Editing an antibody against YolD

The target is YolD from Schleiferilactobacillus: MNMAKSQDLQEISALLDRSLANEAPVKIKTIDHRTLGGIVTGFENGTVKPYFERRTVFLNTQKGMKRIKQYSIQQVLAQ

The starting antibody Fv, with its heavy chain (HC) and light chain (LC) each numbered sequentially: VH: QVQLVQSGAEVKKPGASVKVSCETSGYTFTSYKMSWVRQAPGHGLEWMGWIRPKYGSTNYAQKLQGRVTMTTDTSTSTAYMELRSLRSDDTAVYYCARTTMYDTGMDYWGQGTLVTVSS VL: DIQMTQSPSSVSASVGDRVTITCRASQGIGINLAWFQHKPGKAPKLLIYAASNLQSGVPSRFSGSGSGTDFTLTISSLQPEDFATYYCQQHNRGVETFGQGTRLEIK

Modelled complex:
Amino acid sequence: MNMAKSQDLQEISALLDRSLANEAPVKIKTIDHRTLGGIVTGFENGTVKPYFERRTVFLNTQKGMKRIKQYSIQQVLAQ
Amino acid sequence: QVQLVQSGAEVKKPGASVKVSCETSGYTFTSYKMSWVRQAPGHGLEWMGWIRPKYGSTNYAQKLQGRVTMTTDTSTSTAYMELRSLRSDDTAVYYCARTTMYDTGMDYWGQGTLVTVSS
Amino acid sequence: DIQMTQSPSSVSASVGDRVTITCRASQGIGINLAWFQHKPGKAPKLLIYAASNLQSGVPSRFSGSGSGTDFTLTISSLQPEDFATYYCQQHNRGVETFGQGTRLEIK
Repeated sequence: MNMAKSQDLQEISALLDRSLANEAPVKIKTIDHRTLGGIVTGFENGTVKPYFERRTVFLNTQKGMKRIKQYSIQQVLAQ
Repeated sequence: QVQLVQSGAEVKKPGASVKVSCETSGYTFTSYKMSWVRQAPGHGLEWMGWIRPKYGSTNYAQKLQGRVTMTTDTSTSTAYMELRSLRSDDTAVYYCARTTMYDTGMDYWGQGTLVTVSS
Repeated sequence: DIQMTQSPSSVSASVGDRVTITCRASQGIGINLAWFQHKPGKAPKLLIYAASNLQSGVPSRFSGSGSGTDFTLTISSLQPEDFATYYCQQHNRGVETFGQGTRLEIK
């Protein structure tokens, strides 16, 4: 398994959108190698649209809601 | 000012269908999940399902699978819940409820719609 | 599916009493739990979200605690307007299950 390769930005965005749409669990790995599991509940963009990699991702985790800058995400895995 | 206004009371016979509407105002309809909850006389609150208006995606309570359909009309900011093959134990007050943007609770509710199923 | 069990089923208490209602999930749900107050003839009202956060406009005598499987709602000094049925609700994994409710009667 070549899990070490960087994931395509369009694939990351699509998996996050799918998690929101279907409340599908995901595992998110950040560029600093932290891992967060949960379900995406929404996005917040700044005033500059439509730059999807600049979104803030709202992730519902077992320890509460986390805010993650999408540009800091290295990998998203469906669970 | 957030408002959820539901359609009026209905009386139905067993085997019929009912479609309850929930017209919303005061917020961006497509940004929030909408849930449907009912309460039969003498019983507690029962979650029926949710719909995400942005995607049209749904999830229904297992016991209602095959009998319930939730839809939205984004041009009128209105959610709909249709329950088919009605039985007497479907007599209940039906509520629509908006879920917070963080999906942490149902912060605004419609006024409720009484559906009575009797022969 | 996750089952939510509330205790007690009903409670009778006097104005000024401290009342505690518990909710147990059949599986771990983290802090994905809300508390609602429901009075006859009215829509339910959100009191507590994310297990312990007080909803805007809710009196500070209401508080919530817990995580995982065991959760509590506390009313620190019961008021006459607190006569209602209280429900917990989990929203883990896309299913939004309510507990069976706790009916609070004021003597």

All structures and binding effects here are computed predictions, and none has been tested at the bench.

Design 1. Three edits were made to the starting antibody: HC Y55->F, HC T104->S and LC R93->W. The start had no reliable pose on YolD, so the old residues had no assignable contacts. The variant ranked lower. Its placement was just as uncertain, leaving no structural explanation, and the start remained the running best.

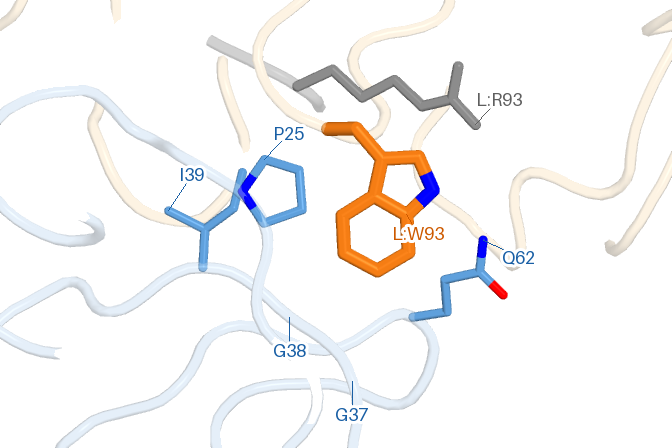
LC R93->W near target P25, I39 and Q62, with the old side chain gray, the new one orange and target residues blue. Dashes in these pictures mark polar contacts in a single prediction; some don't hold up in repeat predictions, and the text doesn't count them.

Design 2. HC M101->P changed one residue in CDR-H3, again with no known contacts. Predicted affinity rose sharply, and this became the running best. The antibody now settled into a credible pose, with HC P101 resting against target strand residue T41 and hydrogen bonding to it through the backbone. Proline restricts backbone motion, so it may have held the loop in a shape that suited this strand.

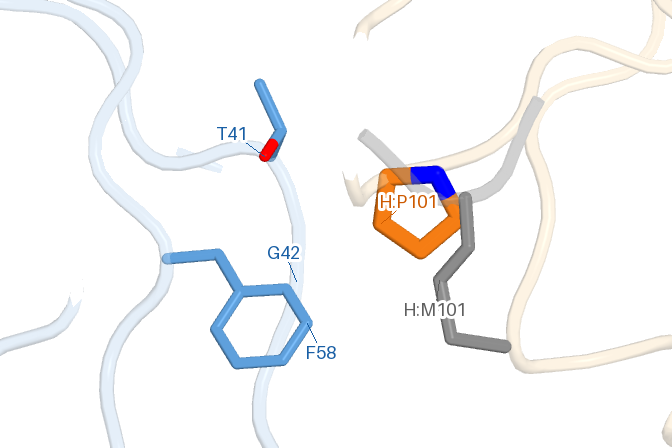
HC M101->P beside target T41, G42 and F58.

Design 3. LC G30->W replaced a CDR-L1 glycine whose backbone hydrogen bonded to target Q62. The design ranked far lower and was dropped. It no longer docked convincingly. Swapping the smallest, most flexible residue for the largest may have been more than the loop could accommodate with these particular neighbors.

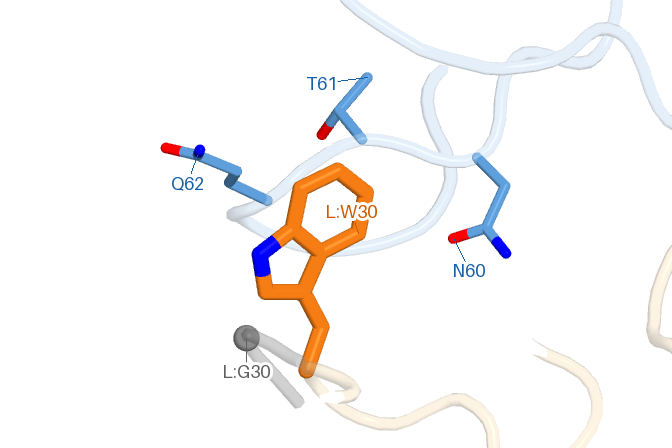
LC G30->W beside target N60, T61 and Q62.

Design 4. This design combined HC Y55->S, LC R93->T and LC G94->N. HC Y55, in CDR-H2, had hydrogen bonded to target D17 and lain against D17, L20 and A21. In CDR-L3, R93 had only grazed target P25 and I39, and G94 had grazed E23. The edits were predicted to weaken binding greatly and were discarded. No dependable pose emerged. Serine cannot cover a helix surface as tyrosine does, which makes that edit a plausible cause, though it was not tested alone.

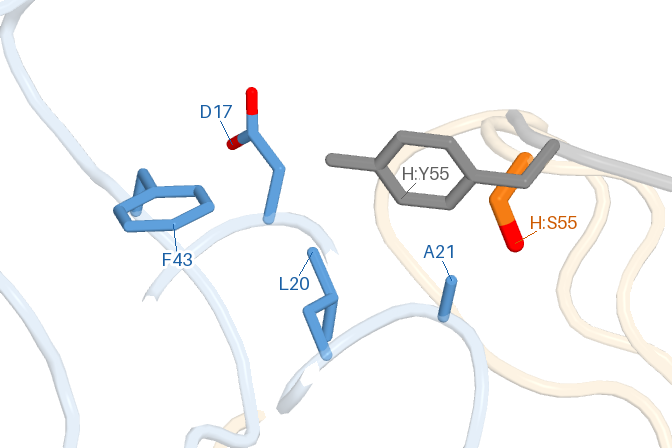
HC Y55->S, laid onto the earlier design's pose, with target D17, L20, A21 and F43.

Design 5. HC T100->N and HC D103->I altered two CDR-H3 residues that had no consistent contact with YolD. Predicted affinity increased, and both edits joined the running best. Neither new residue engaged the target either. Elsewhere, HC T104 eased away from target T41, and LC E96 no longer sat close to the similarly charged target E23. Relief of that repulsion or a change in loop shape could have helped, but neither edit can be credited individually.

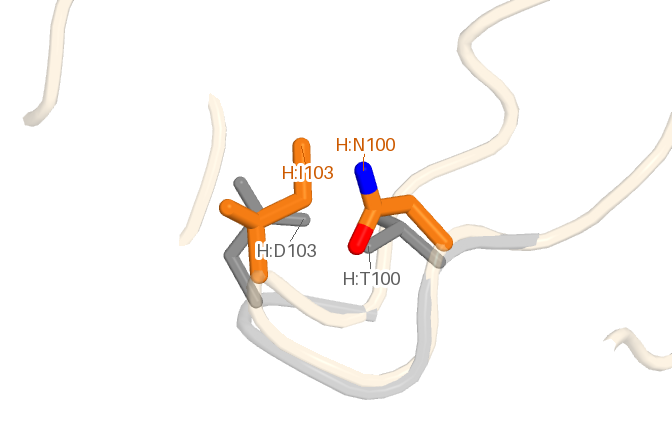
HC D103->I and HC T100->N, with no target residue close enough to be drawn.

Design 6. The edits were HC Y32->S, HC P101->M and LC G30->W. HC Y32, in CDR-H1, had no regular partner, HC P101 had packed and hydrogen bonded at target T41, and LC G30 had its backbone bond to target Q62. This combination ranked far below the running best, which stayed in place. The pose became unreliable. Undoing the helpful proline and repeating an edit that had already hurt offered two likely reasons, so little could be learned about HC S32.

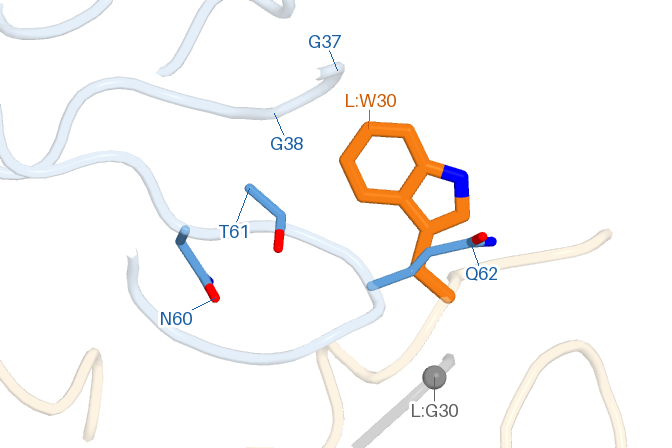
LC G30->W with target G37, G38, N60, T61 and Q62.

Design 7. HC T104->P was paired with LC G30->W. The CDR-H3 threonine had lightly brushed target T41, N60 and M65, while the glycine had hydrogen bonded to target Q62. Predicted affinity fell steeply, and the pair was rejected. The model could not place the antibody with confidence. Either edit could have distorted its loop, and this design could not separate them.

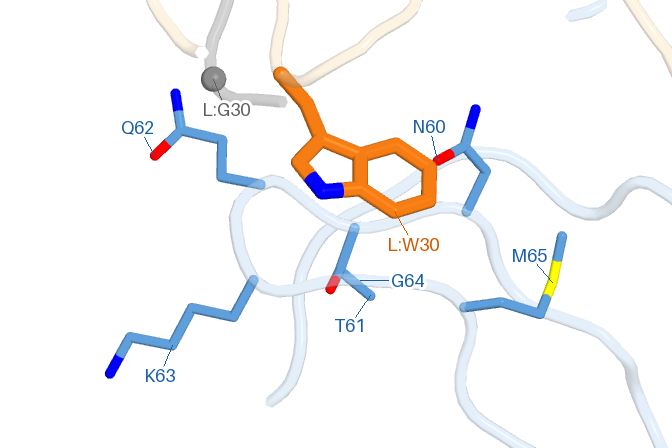
LC G30->W alongside the target stretch from N60 to M65.

Design 8. Three aromatic residues changed: HC W50->Y, HC Y55->F and HC Y102->F. W50, in CDR-H2, had rested on target N22 and E23, Y55 had its hydrogen bond to D17 and its helix contacts, and Y102, in CDR-H3, had leaned on target F58. The result ranked much lower and was not kept. HC Y50 touched only E23, and HC F55 retained L20 and A21 but lost D17 altogether. HC F102 still met F58. The smaller ring at 50 and the missing hydroxyl at 55 probably cost more than a few new contacts elsewhere returned.

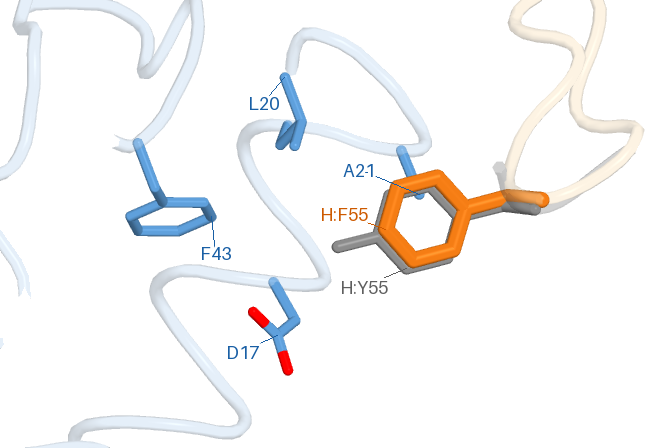
HC Y55->F with target D17, L20, A21 and F43.

Design 9. HC R52->Y came with LC I31->T. The CDR-H2 arginine had formed a salt bridge with target E23, packed against L20 and hydrogen bonded to the L20 backbone. The CDR-L1 isoleucine had made a backbone-to-backbone hydrogen bond with target Q62 and contacted K63 and G64. A large decrease in predicted affinity followed, leaving the running best unchanged. There was no trustworthy pose to inspect. Tyrosine cannot supply arginine's charge and threonine offers less nonpolar surface than isoleucine, so both edits may have contributed.

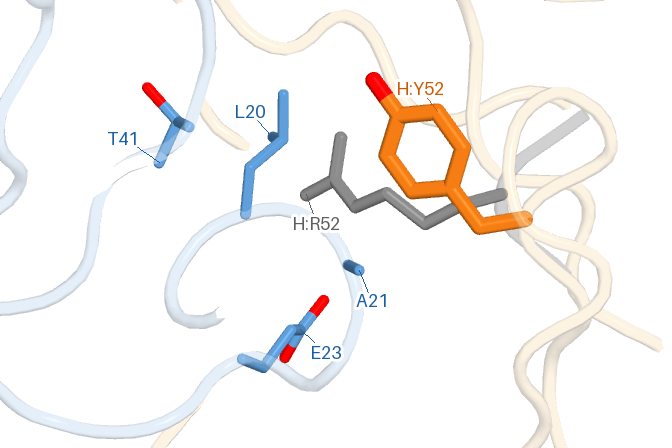
HC R52->Y with target L20, A21, E23 and T41.

Design 10. HC T104->P was tried alone, at the residue that skimmed target T41, N60 and M65. It was predicted to weaken binding severely and was set aside. The pose was lost, so this edit was enough to account for a drop like that of design 7. Since the threonine contributed little contact, the likelier problem was proline's rigid backbone at this point in CDR-H3.

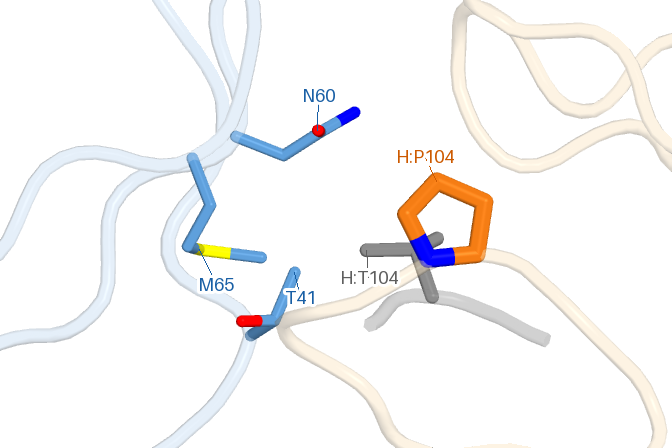
HC T104->P, laid onto the earlier design's pose, with target T41, N60 and M65.

Design 11. LC I29->T changed a CDR-L1 residue that made only glancing contact with target Q62. Predicted affinity was essentially unchanged, and the running best kept its isoleucine. Threonine touched Q62 just as lightly. LC G30 and LC N92 lost their hydrogen bonds to Q62, while LC N32 gained one to the backbone of target T61, an exchange that seemed to come out about even.

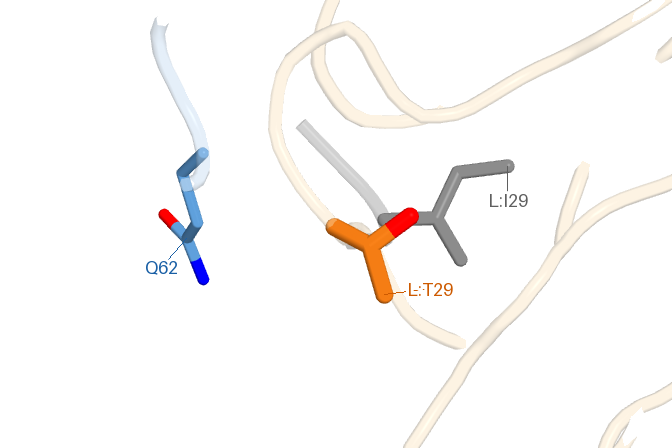
LC I29->T beside target Q62.

Design 12. HC W50->F and HC R52->Y were made together. The tryptophan had covered target N22 and E23, and the arginine had linked the L20 backbone with the E23 side chain. The design ranked far lower, and neither edit was retained. HC F50 reached only E23. HC Y52 still packed against L20, but without the hydrogen bond or salt bridge. HC Y55 also lost target D17, and LC E96 again approached the negative charge of E23. The loss of polar contacts around the target helix was a likely cause.

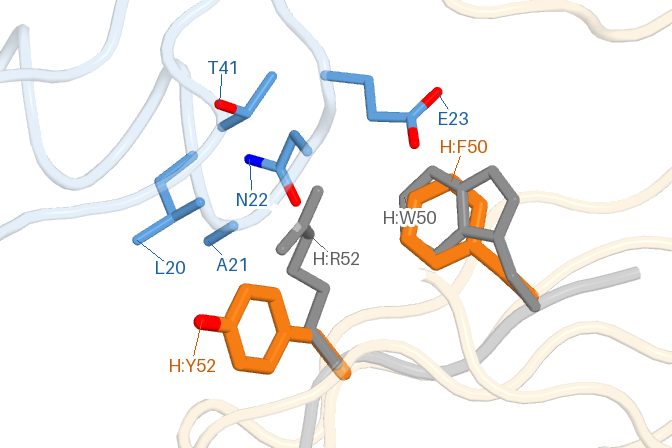
HC R52->Y and HC W50->F with target L20, A21, N22, E23 and T41.

Design 13. LC I31->L was combined with LC G94->D. The isoleucine had its backbone bond to target Q62 and contacts with K63 and G64, while the glycine just reached target E23 and I39. Predicted affinity decreased, so the running best stood. LC L31 kept Q62 and K63 but lost G64, LC D94 pressed against E23, and HC Y55 came away from target D17. Placing one acidic residue against another may have been unfavorable, although the aspartate's effect was not isolated.

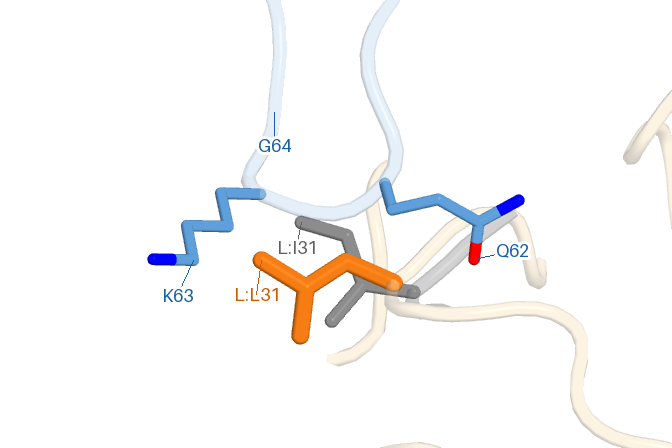
LC I31->L with target Q62, K63 and G64.

Design 14. This design brought together HC T104->Y, LC G30->W and LC I31->L. The threonine had been in faint contact with target T41, N60 and M65. Both LC residues had backbone hydrogen bonds to target Q62, and I31 also touched K63 and G64. The trio ranked higher and became the running best. HC Y104 hydrogen bonded to target E23 and packed against T41 and N60, LC W30 lay across T61 and Q62, and LC L31 retained K63. The added aromatic contact apparently outweighed the lost Q62 hydrogen bonds and the loss of HC P101's packing against T41. No edit could take sole credit, but the tryptophan that had hurt on its own was evidently tolerated in this company.

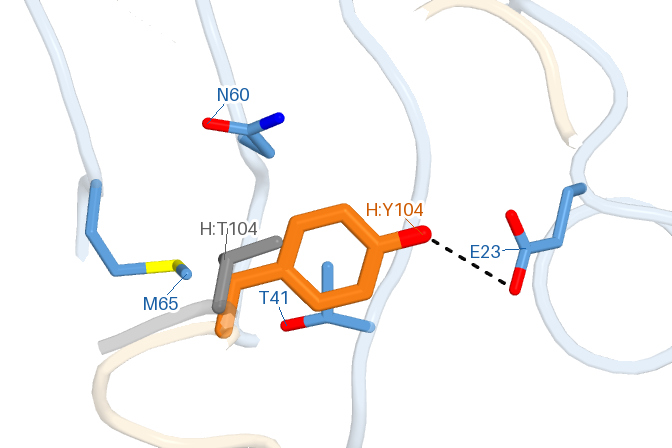
HC T104->Y with target E23, T41, N60 and M65.

Design 15. HC S57->N was paired with LC L31->P. The CDR-H2 serine had sat against target A21 and hydrogen bonded to its backbone, and the leucine had contacted target K63. Predicted affinity fell a long way, and the pair was not adopted. HC N57 still touched A21 but hydrogen bonded to N22 instead, while LC P31 met Q62 in place of K63. HC W50 lost target N22 and LC W30 lost T61, suggesting that both loops had become less well seated.

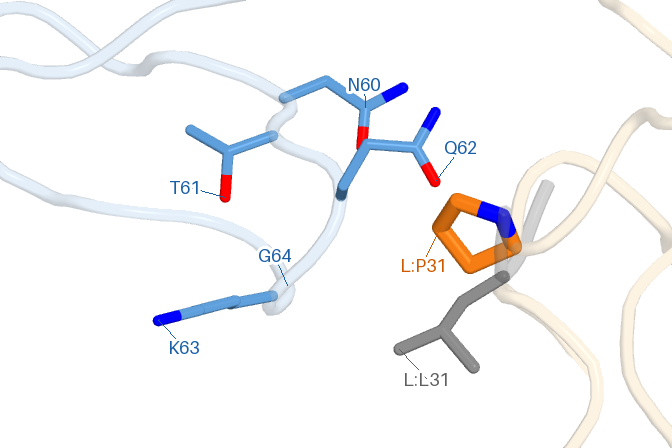
LC L31->P alongside the target stretch from N60 to G64.

Design 16. LC G94->E replaced the CDR-L3 glycine at the fringe of target E23. It ranked lower and was left out. The glutamate made only marginal contact with E23. HC K33 lost its packing against E23, though HC P101 regained its packing against target T41. As with the aspartate in design 13, extra negative charge may have been unwelcome beside this acidic residue.

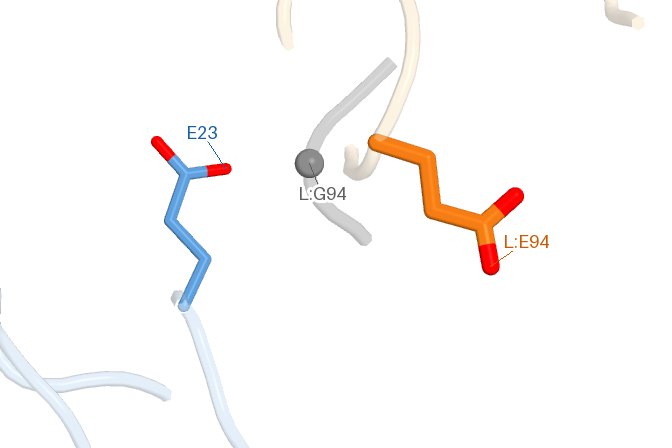
LC G94->E beside target E23.

Design 14 was the best overall, ranking far above the start with a confidently modeled interface. It carried HC T100->N, M101->P, D103->I and T104->Y, plus LC G30->W and I31->L.

Its sequence was: VH: QVQLVQSGAEVKKPGASVKVSCETSGYTFTSYKMSWVRQAPGHGLEWMGWIRPKYGSTNYAQKLQGRVTMTTDTSTSTAYMELRSLRSDDTAVYYCARTNPYIYGMDYWGQGTLVTVSS VL: DIQMTQSPSSVSASVGDRVTITCRASQGIWLNLAWFQHKPGKAPKLLIYAASNLQSGVPSRFSGSGSGTDFTLTISSLQPEDFATYYCQQHNRGVETFGQGTRLEIK

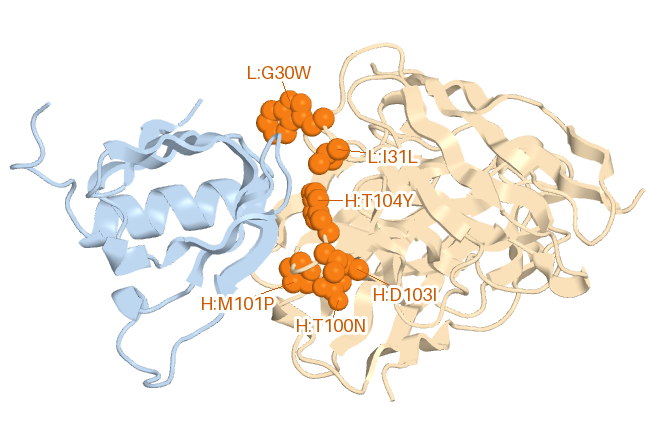
The whole final complex, with the target pale blue, the binder pale orange and side chains that differ from the start as orange spheres.

Around target D17 to E23, the predictions favor a mix of large aromatics and hydrogen bond donors: HC Y55 with its hydroxyl at D17, HC W50 over N22 and E23, and a small HC S57 bonded to the A21 backbone. Target E23 suits positive partners, supplied by HC K33 and HC R52. Along the target strands, the favored CDR-H3 has proline at 101 by T41, an aromatic at 102 against F58, and tyrosine at 104 reaching T41, N60 and E23. At target N60 to K63, LC N32 provides a hydrogen bond and LC W30 and L31 provide packing, though those two were favored only together with HC Y104.

The predictions argue against proline at HC 104, an acidic residue at LC 94, and tryptophan at LC 30 as a lone edit. With less certainty, because these edits came in groups, they also discourage smaller rings at HC 50, removing the charge at HC 52 or the tyrosine at HC 55, asparagine at HC 57 and proline at LC 31.